Reading the interface of a nanobody against a bacterial cupin protein

The target is a bacterial cupin domain-containing protein: MKILAEAAQETPVVTPEGAERRVLSYGPGLMLVEFTFKPGIVAPMHSHPHEQVGYIVSGALELTMDGHGTTRLGAGGSYYVPPGTMHGVTILEPTVLVDAFTPVRDDFLG

The starting binder is a nanobody, numbered sequentially along its chain: QVQLQESGGGLVQPGGSLRLSCAASGFTFSDYEMYWVRQAPEKGLEWVSTIDWDGKKKYYKESVKGRFTVSRDNAKNTLYLQMNSLKPEDAAQYYCATYDGGGYFGGKAYRGQGTQVTVSS

Modelled complex:
């Protein structure tokens, strides 16, 4: 687990799509993660068993989620993704967001 | 152990069609979302399509909607991409992919060697 984290001190993992991922604080059942995106990055429609809430620190994106269509969100926007729900994101501006996952994304720790 | 092998690429003229196949082994294919991704020489890896585990939900990059169709045959452990009305910008190495662990952005990625699609007159 990691009780305290500062994003500036974390070395990012660059995803295949070019997003930067920084695992921040986490415990046994909850994890906070920061993502930084350049415009035009597309997170494909995908699912995972983890429940997720997100908050957009800066920038803008379009969120598409099964059952909820496509919604444009900017800074201060928030979203909830139920377990197993197909969702995807298109990044419209340089964007920083944070996501909280439960359970912990063990795949982010390796 | 996990193996993905793409085939069916080739040279076509603009407006032509190709059908790509991806043979899967070493995992329970019917439990996994599957993806088509592509890479052109001047570009990074680009998402093309997602199909859910039972094949009922299908998703496409905007620029290929209406031209490409993803499908799967879980009895044969095979993923397909039917590509119609091909354009020069579709030319790329095409890979089928899946992810183990936590979904697309975090899990261990598996891809085959790819199959080349070339579009030229």
């Amino acid at each position: 687990m990691k009780i305290l984290a500062e994003a500036a001190q974390e070395t990012p993992v660059v995803t295949p799509e070019g997003a930067e991922r920084r695992v921040l604080s986490y415990g046994p059942g909850l994890m906070l993660v920061e993502f930084t995106f350049k415009p035009g990055i597309v997170a494909p429609m995908h699912s995972h068993p983890h429940e997720q809430v997100g908050y957009i620190v800066s920038g803008a994106l379009e969120l598409t989620m099964d059952g909820h269509g496509t919604t444009r969100l900017g800074a201060g926007g928030s979203y909830y993704v139920p377990p197993g729900t197909m969702h995807g994101v298109t990044i419209l501006e340089p964007t920083v967001l944070v996501d909280a996952f439960t359970p912990v994304r063990d795949d982010f720790l390796g | 152990q996990v193996q993905l092998q793409e085939s069916g690429g080739g040279l076509v003229q603009p407006g032509g069609s190709l059908r790509l196949s991806c043979a899967a082994s070493g995992f329970t294919f019917s439990d996994y979302e599957m993806y088509w991704v592509r890479q052109a020489p001047e570009k990074g890896l680009e998402w093309v399509s997602t199909i859910d585990w039972d094949g009922k939900k299908k998703y496409y990059k905007e620029s290929v909607k209406g031209r490409f169709t993803v499908s799967r045959d879980n009895a044969k452990n095979t993923l397909y991409l039917q590509m119609n009305s091909l354009k020069p910008e579709d030319a790329a190495q095409y890979y089928c992919a899946t992810y183990d662990g936590g979904g697309y952005f975090g899990g261990k990625a598996y891809r085959g060697q790819g199959t080349q699609v070339t579009v030229s007159s």

All structures here come from modelling, and the binding effects are predicted from them rather than measured.

Q: Could G103N + F105S, both in the binder's CDR3 loop, give it a tighter hold on the target?

A: No, the predicted hold is looser, so the starting design remains the running best. Binder F105 lies against target T15, E17, A43 and H46, with its backbone hydrogen-bonded to target R21, while binder G103 only grazes target S47 and R105. The mutant cannot be placed reliably on the target, so its contacts are unknown. Trading a large nonpolar ring for a small polar serine is a plausible cost, though the asparagine may contribute.

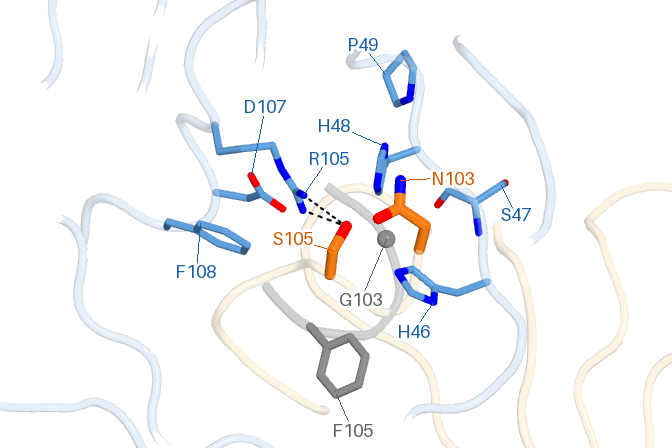
G103N + F105S near target H46, S47 and R105, with old side chains in gray, new ones in orange and target residues in blue. In every panel, a dashed line is a polar contact in that particular model; the text follows the consensus of the predictions, so the two can differ.

Q: Can you tell whether Y104V + F105R, also in CDR3, damages the interface?

A: Yes, predicted binding suffers badly, and the mutant is dropped. Binder Y104 hydrogen-bonds to target E17 and rests against E17, P44 and H46. This pair removes both that ring and its neighbor, bringing in a short branched valine and a long charged arginine. No dependable bound structure emerges, and the blame cannot be divided between them.

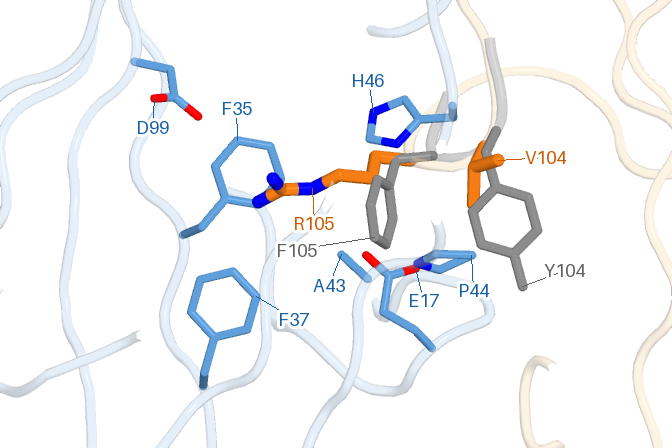
Y104V + F105R among target E17, F35, F37, P44 and H46.

Q: Does G101N + Y104M strengthen or weaken the complex?

A: It weakens the modelled complex and is not kept. Binder G101, in CDR3, only brushes target D107, and asparagine adds bulk there while restricting the backbone. Methionine at binder position 104 lacks tyrosine's ring and the hydroxyl that can bond to target E17. Either change could matter, but the mutant's placement is too uncertain to show how.

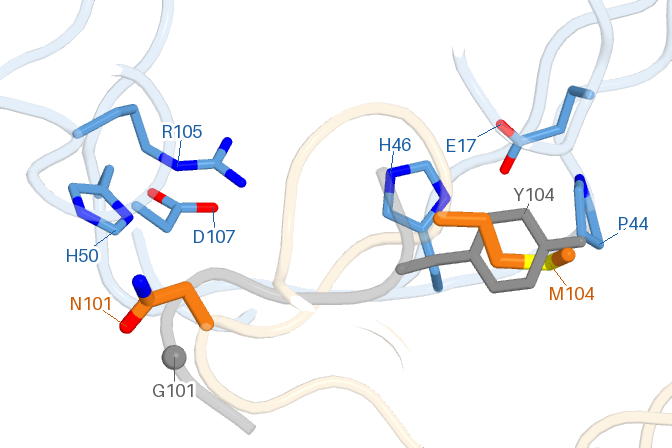
G101N + Y104M with target E17, P44, H46 and D107.

Q: Is the Y104T + G107Y mutant a stronger binder than the running best?

A: No, it is predicted to be much weaker. Binder G107, another CDR3 glycine, hydrogen-bonds through its backbone to target D107. A bulky tyrosine might disturb that part of the loop, while threonine offers target P44 and H46 less surface than binder Y104 does. With no trustworthy structure for the mutant, both ideas remain inferences.

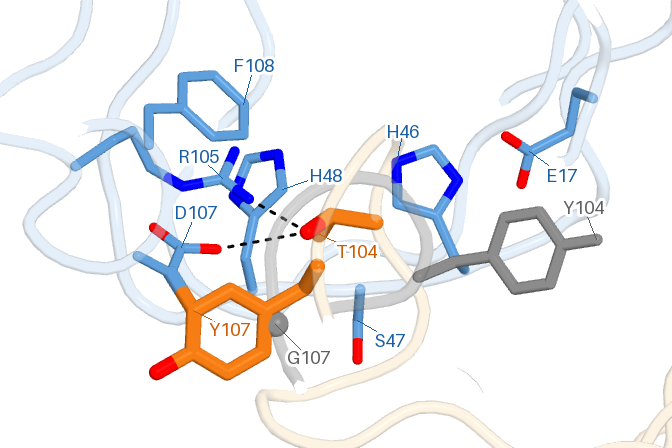
Y104T + G107Y beside target E17, H46 and D107.

Q: Which tag fits Y35T + G106V: better, worse or tie?

A: Worse, by a wide computed margin, and the starting design still stands. Binder Y35, in CDR1, leans on target H46, which the shorter threonine may not reach. Binder G106, in CDR3, skims target R21, R105, D107 and F108, where there may be little room for valine. The mutant settles into no clear binding position that could confirm either explanation.

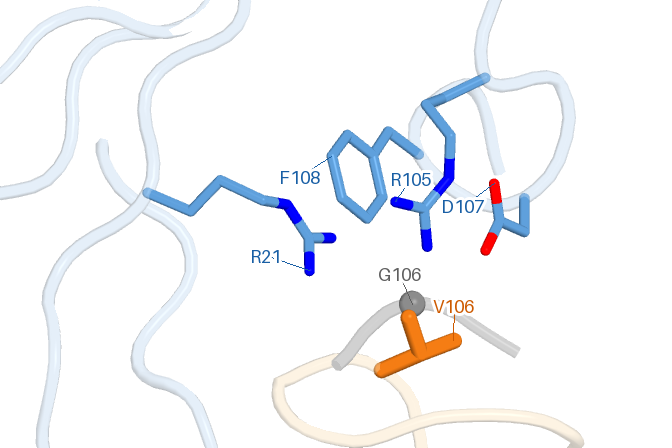
G106V surrounded by target R21, R105, D107 and F108.

Q: Could Y104P + F105L give the binder a tighter hold?

A: Yes, the predicted hold is tighter, and this becomes the running best. Binder P104 keeps contact with target P44 and H46, though it gives up E17. Binder L105 leaves target H46 but still meets T15, E17 and A43, and now reaches the target's strand residues F35 and F37. Its backbone bonds to target E17 as well as R21. Elsewhere, binder Y35 gains contact with target P44, and binder G107 loses its bond to target D107.

Leucine probably suits the nonpolar patch formed by those phenylalanines, and proline may steady the loop that presents it. The replacements arrive together, however, so the credit belongs to the pair.

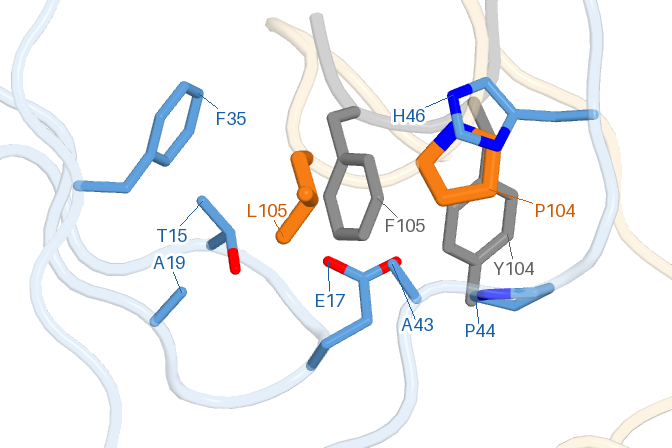
Y104P + F105L against target T15, E17, F35, A43, P44 and H46.

Q: Would you expect A109L, further along CDR3, to damage the interface?

A: No, it is predicted to benefit binding, and it is carried forward. Both the old alanine and the new leucine sit against target P16, and binder L105 actually loses touch with target T15. The contacts alone therefore do not explain the gain, although the larger leucine may cover more of the proline's nonpolar ring.

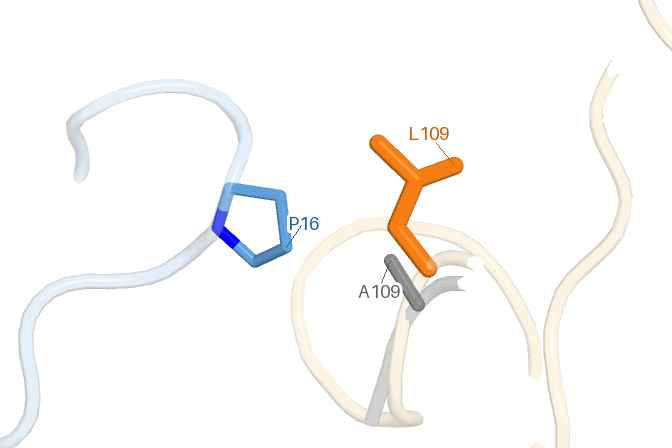
A109L next to target P16.

Q: Does P104S strengthen or weaken the complex?

A: It greatly weakens the predicted complex, so proline stays. Serine retains the contacts with target P44 and H46, adds A43, and hydrogen-bonds to H46 and the backbone of P44. The visible loss lies elsewhere, in the backbone bond from binder G102 to target D107. Proline's ring restricts the backbone, so its value may lie in shaping the loop. New hydrogen bonds need not make up for that, since polar groups give up bonds to water to form them.

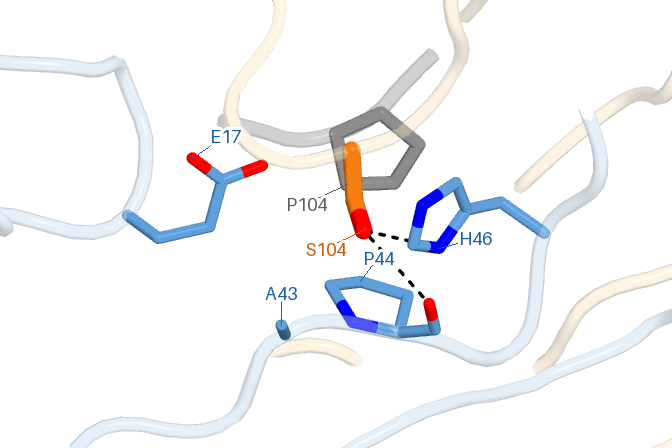
P104S with target E17, A43, P44 and H46.

Q: Is G103H + L105S a stronger binder than the running best?

A: No, it is computed to be far weaker and is set aside. Binder G103 has only glancing contact with target H46 and R105, but histidine could crowd the loop. Serine is too small and polar to match the way binder L105 covers target F35, F37 and A43. The mutant has no reliable bound arrangement, so neither cause is established.

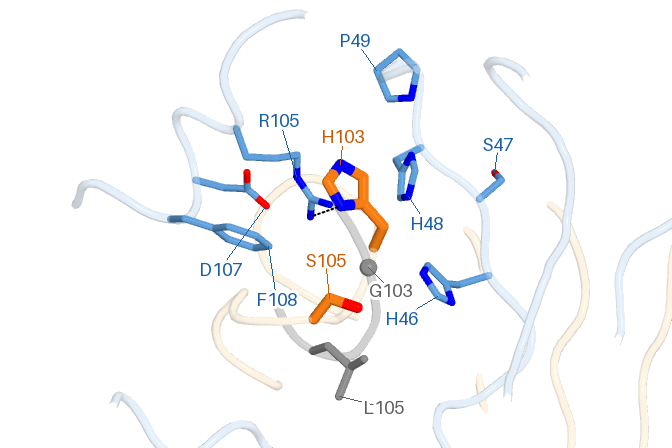
G103H + L105S in a view of target H46, S47, H48 and R105.

Q: How would you tag K57L + G102K, in CDR2 and CDR3: better, worse or tie?

A: Worse, according to the prediction, and neither replacement is kept. Binder K57 forms a salt bridge with target D66, whereas the uncharged leucine hardly reaches D66 or M86. Binder K102 preserves glycine's backbone bonds to target R105 and D107 and adds packing against H50 and D107. The lost salt bridge is the more obvious suspect, but it is not tested alone.

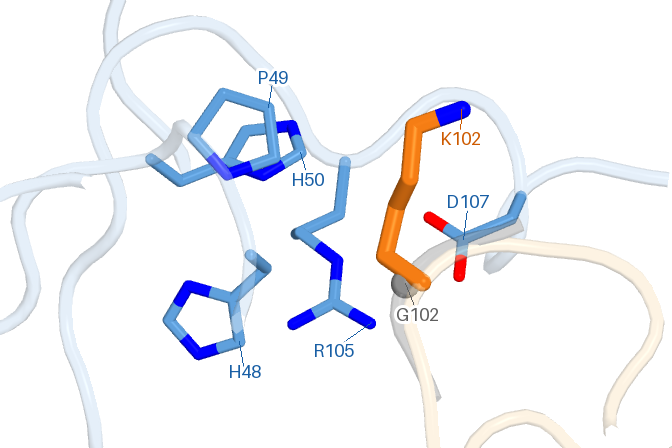
G102K near target H50, R105 and D107.

Q: Could D52N + G102D, again in CDR2 and CDR3, tighten the binder's hold?

A: Yes, the modelled hold is tighter, and both replacements join the running best. Binder position 52 makes no lasting contact with the target as either residue. Binder D102 keeps the backbone bonds to target R105 and D107 and now rests against H50, though its negative charge sits close to that of target D107. The added packing may outweigh this repulsion, or removing the charge at position 52 may help indirectly. The contacts do not settle which.

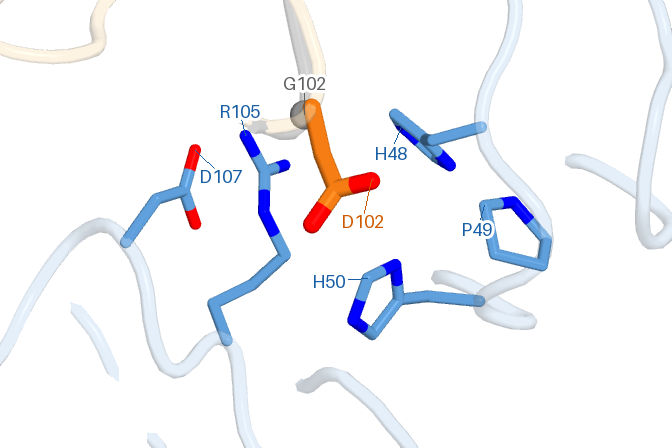
G102D near target H48, H50, R105 and D107.

Q: Can you tell whether K57M + Y99F damages the interface?

A: Yes, binding is expected to suffer heavily, and the running best is unchanged. Methionine at binder position 57 lies against target M86 but cannot keep lysine's salt bridge to D66. Binder Y99, in CDR3, both touches and hydrogen-bonds to target E17, while phenylalanine here only grazes P16 and E17. Each replacement takes a polar partner away from an acidic target residue, which may account for the loss.

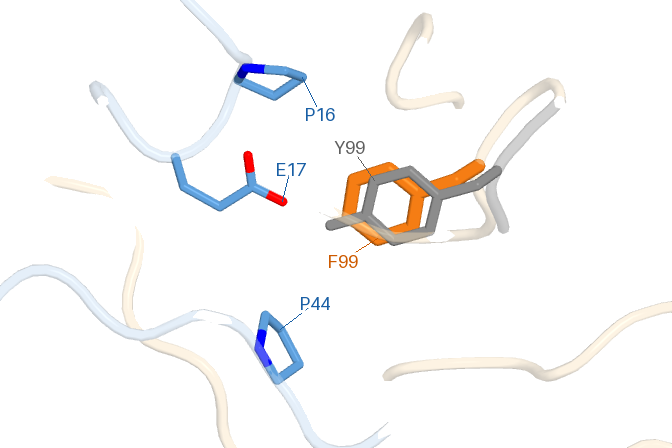
Y99F beside target P16, E17 and P44.

Q: Does Y99F on its own strengthen or weaken the complex?

A: It weakens the computed complex, so tyrosine stays. Binder F99 still rests against target E17 but lacks the hydroxyl needed for the hydrogen bond, suggesting that the bond itself is useful. The drop is smaller than with K57M included, which implies that binder K57 contributes too.

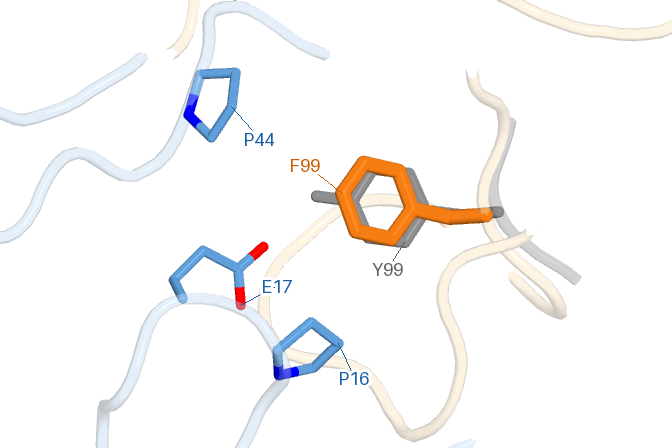
The single replacement Y99F with target P16, E17 and P44.

Q: Is the Y35L mutant a stronger binder than the running best?

A: No, it is predicted to be weaker and is not kept. Leucine meets target P44 just as tyrosine does, and there are even new contacts, between binder D102 and target R105 and between binder P104 and target A43. These do not explain the result. Perhaps the broad, flat tyrosine fills this CDR1 site better.

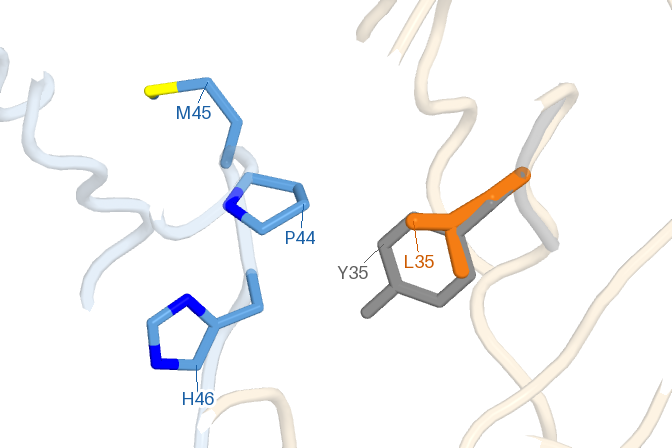
Y35L facing target P44, M45 and H46.

Q: Better, worse or tie: which describes G101N + L105S?

A: Worse, with a large predicted loss. Binder S105 keeps the backbone bonds to target E17 and R21 and still touches F35, but leucine's packing against E17, F37 and A43 is gone. Binder N101 presses on target D107, which glycine only brushes, while binder D102 loses its bond to D107 and gains contact with target H48. Backbone bonds at position 105 seem insufficient without the nonpolar side chain, although G101N may share the blame.

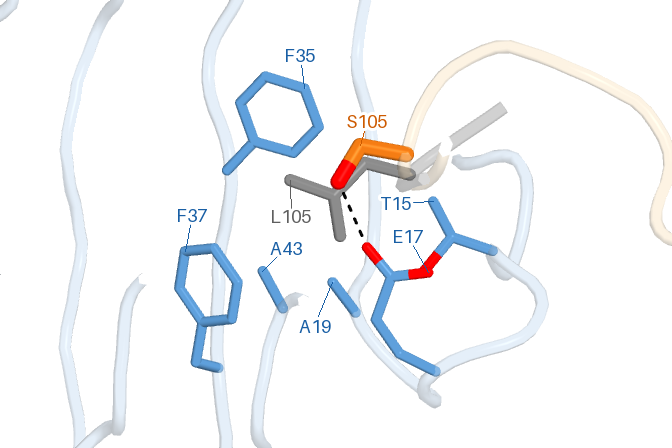
L105S among target E17, F35, F37 and A43.

Q: Could L105S + G106D give a tighter hold than the running best?

A: No, the predicted hold is much looser, and the mutant is dropped. Where binder G106 merely skims target R21 and F108, aspartate makes a backbone bond to R21, lies against F108 and forms a salt bridge with target R105. It also approaches the like charge of target D107. Binder S105 adds a hydrogen bond to target E17 but packs only against F35, and binder Y99 lets go of E17 altogether. The new polar contacts apparently cannot repay these costs.

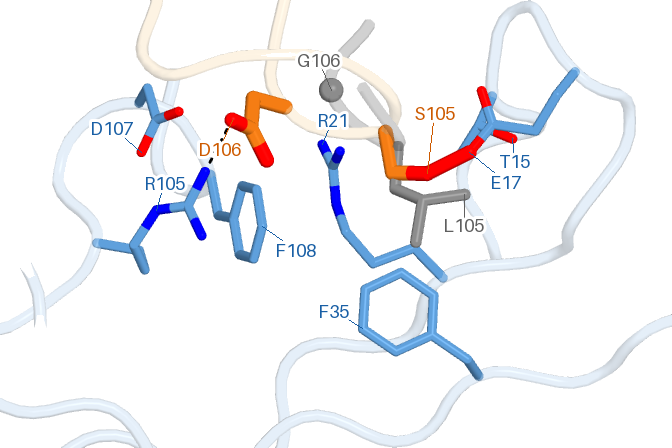
L105S + G106D with target E17, R21, F35, R105, D107 and F108.

The best design overall carries D52N + G102D + Y104P + F105L + A109L. It is predicted to bind far better than the starting design, and its interface is modelled with confidence.

Its sequence is: QVQLQESGGGLVQPGGSLRLSCAASGFTFSDYEMYWVRQAPEKGLEWVSTINWDGKKKYYKESVKGRFTVSRDNAKNTLYLQMNSLKPEDAAQYYCATYDGDGPLGGKLYRGQGTQVTVSS

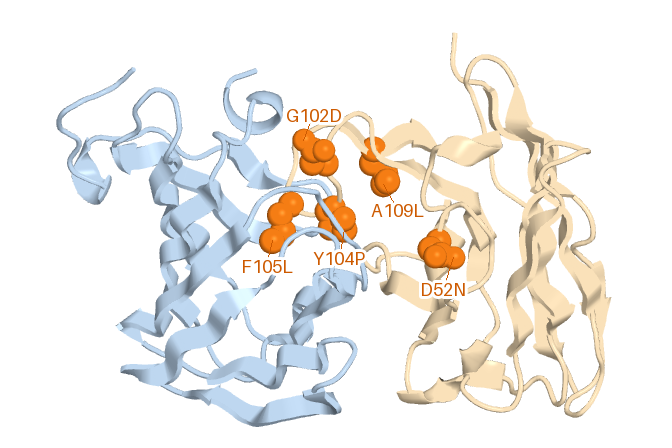
The whole final complex, with the target in pale blue, the binder in pale orange and side chains that differ from the start as orange spheres.

Against this target, the predictions favor a CDR3 that brings well-fitted nonpolar side chains to nonpolar surfaces. That means proline at binder position 104 against target P44 and H46, leucine at 105 against target F35, F37 and A43, and leucine at 109 against target P16. The loop's backbone also takes part, bonding from position 105 to target E17 and R21 and from position 102 to target R105 and D107. Binder D102 is favored in company with N52, though their separate effects are unknown.

Around this core, the predictions favor polar partners for the target's acidic residues: the positive charge of binder K57 for target D66, and the hydroxyl of binder Y99 for target E17. They also prefer tyrosine to leucine at binder position 35. Binder E33, W47, T50 and Y59 complete the modelled interface along target V42, P44 to S47, D66 and M86, but no mutant tests them.

The changes to avoid, as far as the predictions go, are removing those polar partners and putting serine at binder position 104. Every mutant with serine or arginine at 105 also fares worse, as does every one that replaces binder G101, G103, G106 or G107, although these changes always come paired with another. Extra hydrogen bonds or salt bridges do not improve predicted binding here when they come at the expense of binder P104 or L105.